User: The target is an anti-sigma factor antagonist from Gammaproteobacteria, possibly just one domain of it, and the binder is a 120-residue nanobody.

Target sequence: MRYEISQQGNSTVLQVNEERFDAKLAPQFREVLETLTPDLSPNVVLDISNVKFMDSSGLGAVMGVYKMLRDKKIAVANAQKPVQDLFKLTRMDRLIKTYTSVDEALATAV

Starting nanobody: QVQLVESGGGLVQAGGSLRLSCAASGFTSVVFRSAWFRRAPGKEREFVAYIRLSSGSTEYTDSVKGRFTISRDHAKNTVSLQMNSLRPEDTAVYYCAKMVYMRSGPIWYWGQGTRVTVSA

Modelled complex:
């Protein structure tokens, strides 16, 4: 999985640099987050601005990471319209806070 | 280009103290861990201490617990190792190391080392 990672204050920002978040990406996403877990900040922002498509496997991977990181505050930023609609349809947006930008997510994390 | 430069090594008598510092330059990725390792003459490099920069949590090898303290100076962007109650067996070359995450996983960068000699 192509990604970039940064830290700002008490937040880790993980940018997913893939267009399709599907069954091929899902296990790679889980593995990256497992590897990063010892070094994650208390607040984690998933920047999915590059993701154009997500299926049930991708959704399951995000939920799996949410459960794995239960001692952290997890948020999603920059979801494109199709992905945003999927989160609303499945009620994932009720469990995982979503923001229109990384800056908005970072301003709310404290 | 990443460069790590250790300082503060030298000759000290047993029971004495030294403070090692690590200056870093050229990092384009966020550093997640800073560590100290040491290599005694004729031995393999061994872990001494690290700090997780996300949380500030620390770990030490058993032989230095209670005597050595790793710390981070946010203002100077430096990492230090305070070494108290030094013993002859602490004699080694001490290496600063810093870890970043790259696409291939965790990558460690190493300094050239600073010599610490503890005389009886």
């Amino acid at each position: 999985m192509r990604y970039e990672i940064s830290q700002q204050g008490n937040s880790t920002v993980l940018q997913v640099n893939e267009e399709r978040f599907d069954a091929k990406l899902a296990p790679q996403f889980r593995e990256v987050l497992e590897t990063l877990t010892p070094d994650l900040s208390p607040n984690v922002v998933l920047d999915i601005s590059n993701v154009k498509f997500m299926d049930s496997s991708g959704l399951g991977a995000v939920m799996g990471v949410y459960k794995m990181l239960r001692d952290k505050k997890i948020a999603v930023a920059n979801a494109q319209k199709p992905v945003q609609d999927l989160f609303k349809l499945t009620r994932m947006d009720r469990l995982i806070k979503t923001y229109t930008s990384v800056d908005e997510a970072l301003a709310t994390a404290v | 280009q990443v460069q790590l430069v250790e300082s503060g090594g030298g000759l000290v008598q047993a029971g004495g103290s030294l403070r090692l510092s690590c200056a870093a330059s050229g990092f384009t990725s966020v550093v997640f861990r800073s560590a100290w390792f040491r290599r005694a003459p004729g031995k393999e490099r061994e872990f001494v201490a690290y700090i997780r920069l996300s949380s500030g949590s620390t770990e030490y090898t058993d032989s230095v617990k209670g005597r050595f303290t790793i710390s981070r100076d946010h203002a100077k962007n430096t990492v230090s190792l305070q070494m108290n109650s030094l013993r002859p067996e602490d004699t080694a070359v001490y290496y600063c190391a810093k870890m970043v995450y790259m696409r291939s996983g965790p990558i460690w960068y190493w300094g050239q080392g600073t010599r610490v000699t503890v005389s009886a």

Where do they meet?

Expert: The site combines a strand near the target's N-terminus, including Tyr3, Ile5, Ser6 and Gln7, with the helical residues Thr35, Leu36, Pro38 and Asp39 and the adjoining loops. Every structure and effect described here comes from computation rather than measurement. Numbering runs sequentially along each chain and follows no antibody scheme. Each round is compared with the reference, the best design up to that point.

User: Is the Arg103Ser variant predicted to be a stronger binder?

Expert: Yes, it is predicted to be stronger, and it becomes the reference. Arg103, in the binder's CDR3, only grazes target Arg2 and Tyr3, and serine brushes those residues and Met1 just as lightly. The contacts explain little, though removing a long, positive side chain from beside target Arg2 may help.

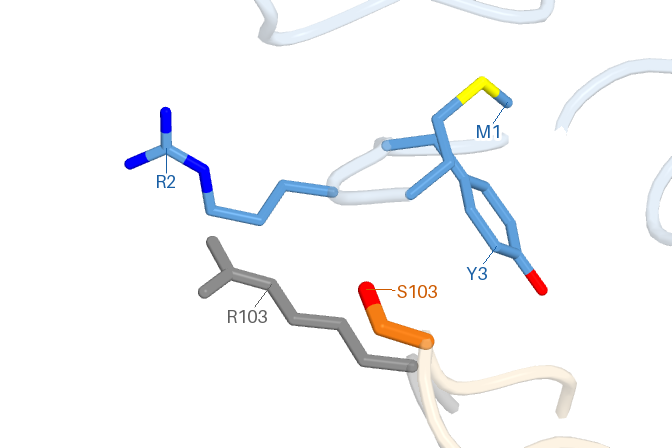
Arg103Ser is shown with the old side chain in gray, the new one in orange, and target Met1, Arg2 and Tyr3 in blue. Here and below, any dashes link polar atoms that lie close in one sampled model; a bond that most other predictions lack is treated as absent in the text.

User: Is binding gained or reduced with Tyr101Arg?

Expert: Predicted binding is greatly reduced, so Tyr101 stays. This CDR3 tyrosine rests against target Thr35, Leu36 and Asp39 and hydrogen-bonds to Asp39. With arginine, no reliable bound arrangement emerges. A positive charge might seem to suit the aspartate, but it apparently cannot replace a flat ring tipped with a hydroxyl.

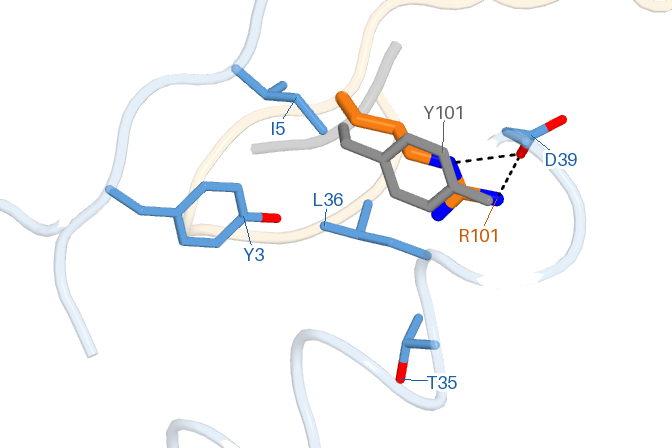
Tyr101Arg is shown with target Tyr3, Ile5, Thr35, Leu36 and Asp39.

User: Hypothetically, would Ser103Leu make this nanobody worse at binding or better?

Expert: Worse, according to the prediction, and the reference keeps serine. Ser103 sits lightly against target Met1, Arg2 and Tyr3, while the leucine variant cannot be placed with confidence. A bulky hydrophobic group may fit poorly at this end of the strand.

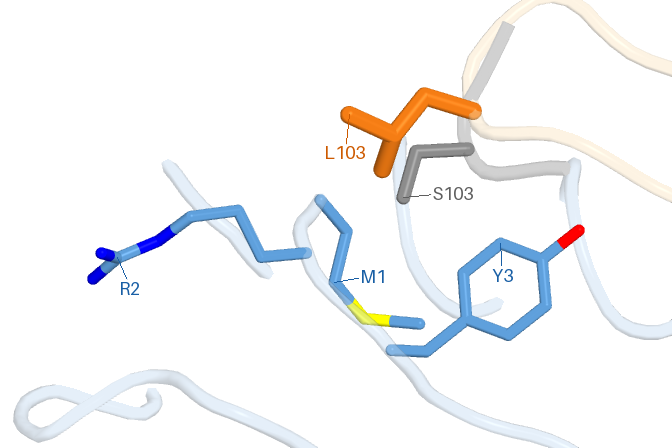
Ser103Leu appears beside target Met1, Arg2 and Tyr3.

User: Compared with the reference, does the Ser54Gly version have improved binding?

Expert: No, modelled binding declines, so the mutation is dropped. Ser54, in CDR2, hydrogen-bonds to the backbone of target Asp39. Glycine instead bonds through its own backbone to target Gln7 and Ser41. Those bonds seem not to compensate, perhaps because losing the side chain also makes the loop more flexible.

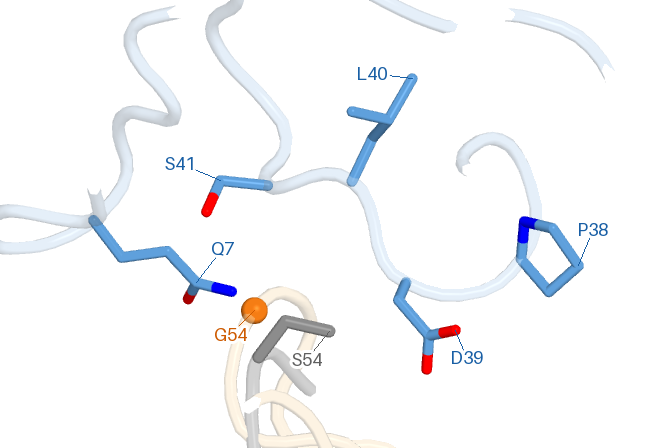
Ser54Gly is shown with target Gln7 and Pro38 through Ser41.

User: Does Tyr101Leu do anything to binding at all?

Expert: Yes, it sharply weakens predicted binding, and Tyr101 is kept. Leucine is hydrophobic, but it lacks both the broad ring that lies against the target helix and the hydroxyl that bonds to target Asp39. The variant has no dependable placement, which suggests that hydrophobicity alone is not enough here.

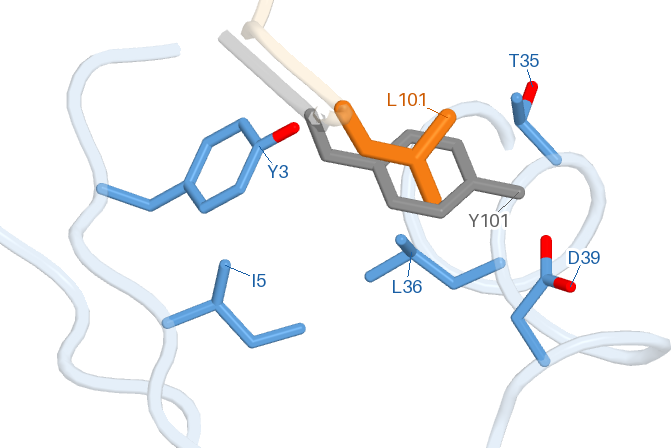
Tyr101Leu appears with target Tyr3, Ile5, Thr35, Leu36 and Asp39.

User: How would Ser54Asp change the interaction with the target?

Expert: It is expected to weaken it greatly, so the reference stands. Serine bonds to the backbone of target Asp39, whereas the aspartate variant yields no trustworthy complex. A likely reason is repulsion, since the mutation would put a negative charge close to that of Asp39.

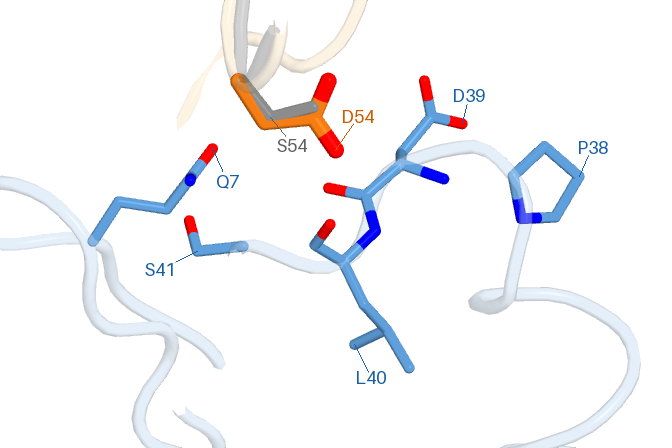
Ser54Asp is laid onto the earlier design's pose, near target Gln7, Asp39 and Ser41.

User: Is the Ser34Thr variant a stronger binder?

Expert: No, it is predicted to bind about as well, and the reference is unchanged. Neither serine nor threonine at this CDR1 position keeps up any contact with the target, so the extra methyl group appears to matter little.

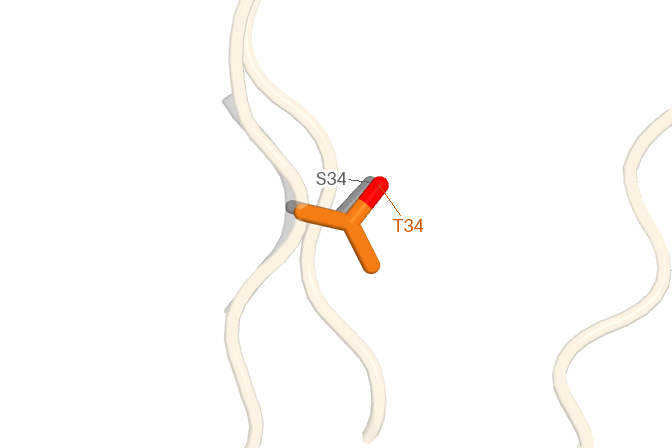
Ser34Thr is shown with no target residue close enough to draw.

User: Is binding gained or reduced with Met102Tyr?

Expert: Gained, in the prediction, and Tyr102 joins the reference. Both residues at this CDR3 position hydrogen-bond through their backbone to target Tyr3, and the differences lie next door. Binder Ser103 now nestles against Tyr3 and bonds to its backbone, while binder Tyr101 gives up its contact with target Thr35. The aromatic residue may help by settling the loop against the strand.

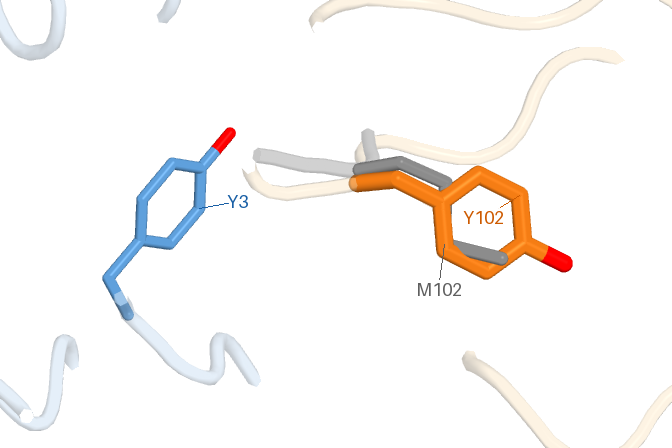
Met102Tyr is shown beside target Tyr3.

User: Would Tyr102Lys make the nanobody worse at binding or better?

Expert: Worse, as modelled, so Tyr102 remains. Lysine preserves the backbone bond to target Tyr3, but binder Ser103 no longer lies snugly against that residue. This fits the idea that the side chain at 102 helps position its neighbour, something a flexible, charged chain may do less well than a ring.

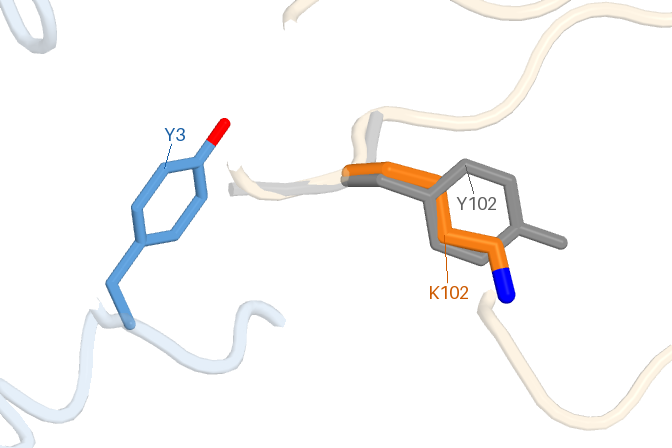
Tyr102Lys appears next to target Tyr3.

User: Against the reference, does the Ser103Tyr version have improved binding?

Expert: No, predicted binding declines, and Ser103 is retained. The new tyrosine still leans on target Tyr3 but lacks serine's hydrogen bond to its backbone. Both side chains carry a hydroxyl, but tyrosine probably holds it too far out to reach the same partner.

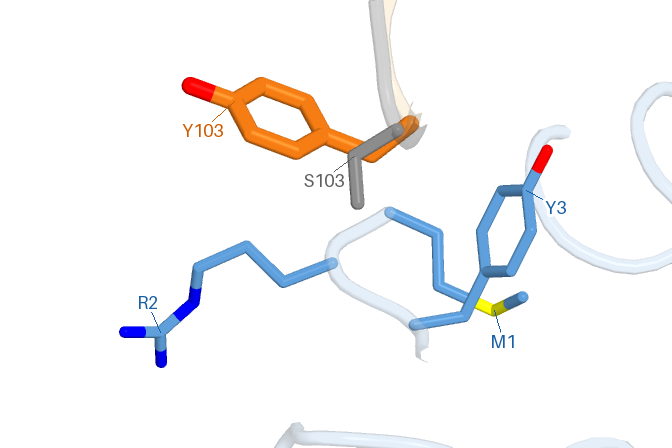
Ser103Tyr is shown with target Met1, Arg2 and Tyr3.

User: Does Val30Thr do anything to binding?

Expert: Yes, it strengthens computed binding and is carried forward. Val30, in CDR1, touches target Gln7. Threonine keeps that contact, reaches target Ser6 and hydrogen-bonds to the Gln7 backbone, and binder Phe32 also gains contact with Ser6. Threonine is shaped much like valine, with a hydroxyl replacing one methyl, so it plausibly keeps the fit while satisfying a polar group on the strand.

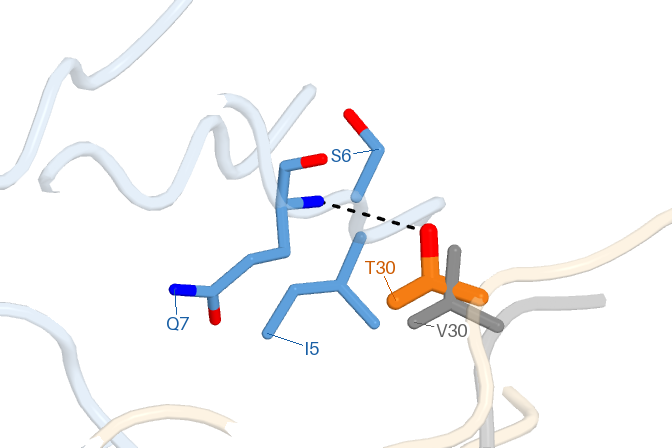
Val30Thr appears alongside target Ile5, Ser6 and Gln7.

User: How would Arg33Leu change the interaction?

Expert: It is predicted to weaken it severely, so Arg33 stays. This CDR1 arginine lies against target Asp39 and forms a salt bridge with it. Leucine is shorter and uncharged, and the variant's position on the target is uncertain. Losing the charge pair is the likeliest explanation.

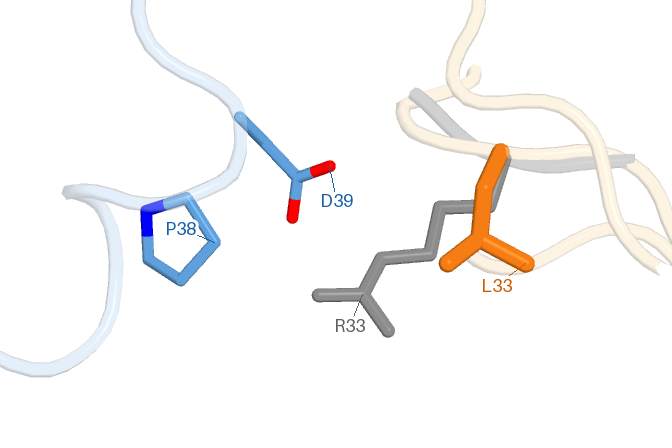
Arg33Leu is laid onto the earlier design's pose, beside target Pro38 and Asp39.

User: Is the Ser103Gly variant a stronger binder?

Expert: No, it is predicted to be much weaker and is set aside. Serine both rests on target Tyr3 and bonds to its backbone, while glycine offers Tyr3 only a main-chain hydrogen bond. Binder Tyr102 also loses its bond to Tyr3, and a new one from binder Arg52 to the backbone of target Pro38 does not appear to compensate. Position 103 seems to need a short polar side chain, beyond simply being small.

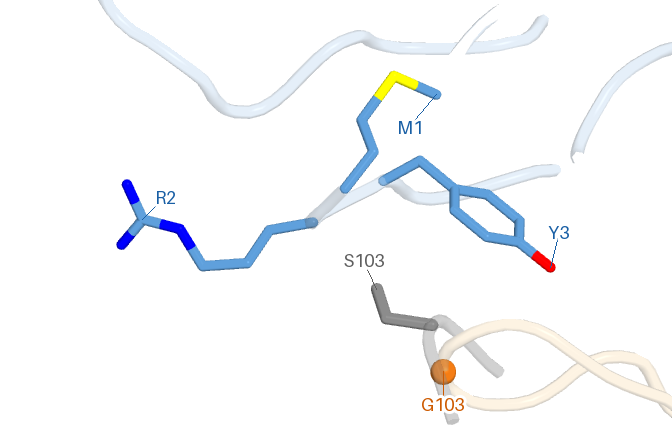
Ser103Gly is shown near target Met1, Arg2 and Tyr3.

User: Is binding gained or reduced with Arg33His, Arg52Leu and Tyr101Leu together?

Expert: Predicted binding is heavily reduced, and none of them is kept. In the reference, binder Arg33 and Arg52 form salt bridges with target Asp39, and Tyr101 hydrogen-bonds to it. Arg52, in CDR2, also touches target Pro38. The variant has no convincing bound structure, plausibly because Asp39 loses all these partners. Tyr101Leu is very damaging alone, so this round cannot show what the other mutations cost.

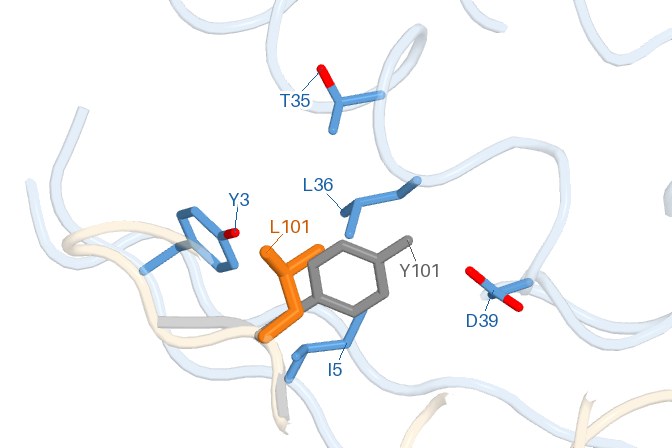
Tyr101Leu is laid onto the earlier design's pose, with target Ile5, Thr35, Leu36 and Asp39.

User: Would combining Ser34Thr, Ser54Val and Ile107Tyr make binding worse or better?

Expert: Better, by prediction, and all three enter the reference. Ser54 touches target Asp39 and bonds to its backbone, whereas valine sits against target Gln7 and Ser41. Binder Leu53 gains contact with Gln7 and binder Tyr101 with target Ile5, while binder Thr30 stops pressing on Gln7 but keeps its hydrogen bond. Neither position 34 nor 107, in CDR3, contacts the target consistently before or after. Valine's packing is a tempting explanation, but the round does not isolate any one mutation.

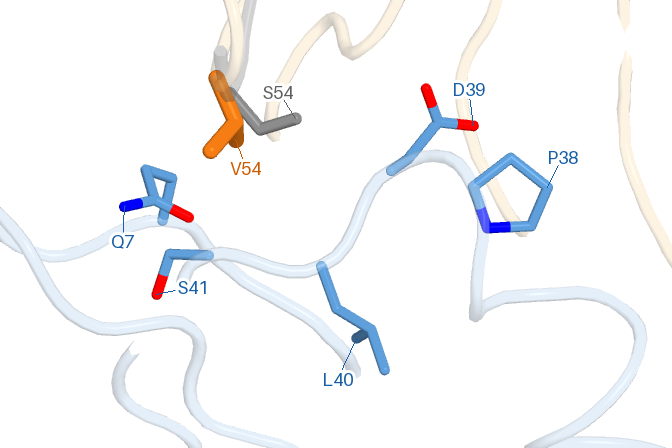
Ser54Val appears with target Gln7 and Pro38 through Ser41.

User: Compared with the reference, does a version with Thr30Ser, Phe32Gln and Arg33Tyr have improved binding?

Expert: No, modelled binding declines steeply, so the reference holds. In CDR1, Thr30 bonds to the backbone of target Gln7, Phe32 spans target Ile5, Ser6 and Asp39, and Arg33 pairs with Asp39. The variant cannot be positioned reliably. Losing the ring at 32 and the charge at 33 could both matter, but the effects of the three mutations cannot be separated.

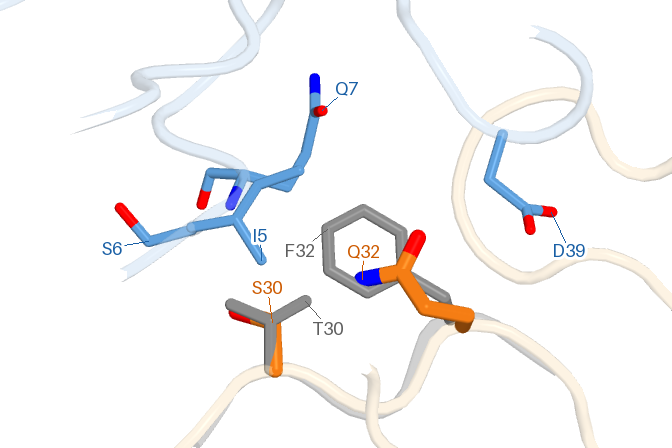
Phe32Gln and Thr30Ser are laid onto the earlier design's pose, with target Ile5, Ser6, Gln7 and Asp39.

User: Do Arg52Tyr, Val54His and Ser103Asp together do anything to binding?

Expert: Yes, they greatly weaken predicted binding and are not adopted. Tyr52 touches target Pro38 but lacks arginine's salt bridge to Asp39. His54 keeps valine's contacts with target Gln7 and Ser41, adds Leu40 and hydrogen-bonds to Gln7, which binder Thr30 also leans on again. Asp103 loses serine's hold on target Tyr3, and binder Tyr102 loses its bond there too, while binder Ser104 takes up contact with target Arg2 and Tyr3. The losses at Asp39 and Tyr3 probably outweigh the gains, though no single mutation can be blamed.

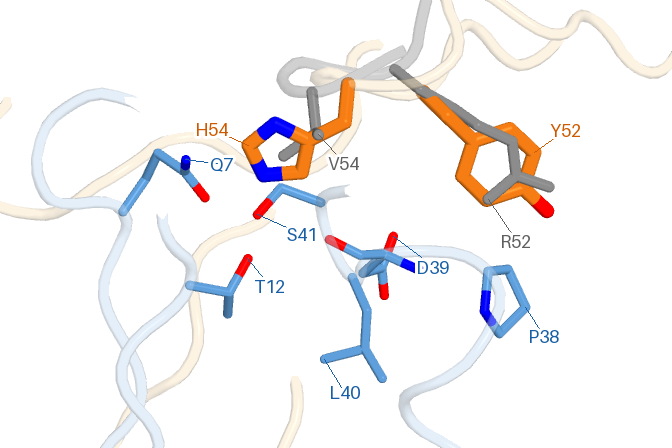
Val54His and Arg52Tyr are shown with target Gln7, Thr12 and Pro38 through Ser41.

User: Which design ranks highest overall?

Expert: The one carrying Val30Thr, Ser34Thr, Ser54Val, Met102Tyr, Arg103Ser and Ile107Tyr. It is predicted to bind far better than the starting nanobody, and its interface is modelled with confidence.

Final sequence: QVQLVESGGGLVQAGGSLRLSCAASGFTSTVFRTAWFRRAPGKEREFVAYIRLVSGSTEYTDSVKGRFTISRDHAKNTVSLQMNSLRPEDTAVYYCAKMVYYSSGPYWYWGQGTRVTVSA

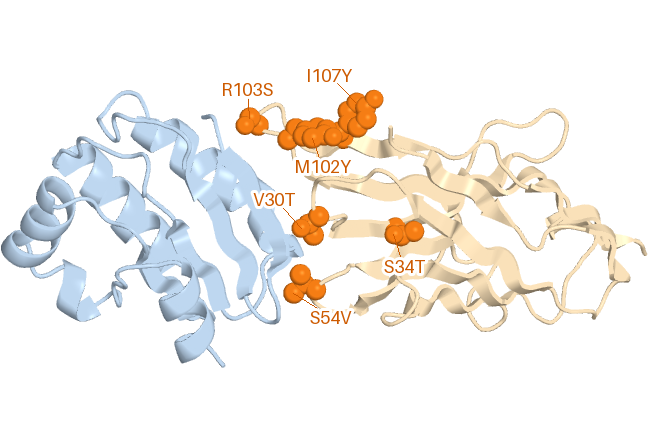
The whole final complex is shown with the target in pale blue, the binder in pale orange and the side chains that differ from the start as orange spheres.

User: What does this target want from a binder?

Expert: The predictions favor surrounding target Asp39 with complementary groups: arginines at binder positions 33 and 52 for salt bridges, and tyrosine at 101 for a hydrogen bond and ring packing. Binder Phe32 and Tyr101 each span the target's helix and strand. The case for Phe32 and Arg52 is less direct, since they change only in combinations.

Along the strand, the predictions favor short hydroxyl-bearing side chains that reach the target's backbone, with Thr30 at target Gln7 and Ser103 at target Tyr3. Tyrosine at binder position 102 outranks methionine and lysine, apparently by supporting Ser103. Valine fits at 54, near target Gln7 and Ser41, although its benefit is seen only alongside Thr34 and Tyr107.

They disfavor leucine at 33, arginine or leucine at 101, aspartate or glycine at 54, and either a bulky residue or glycine at 103.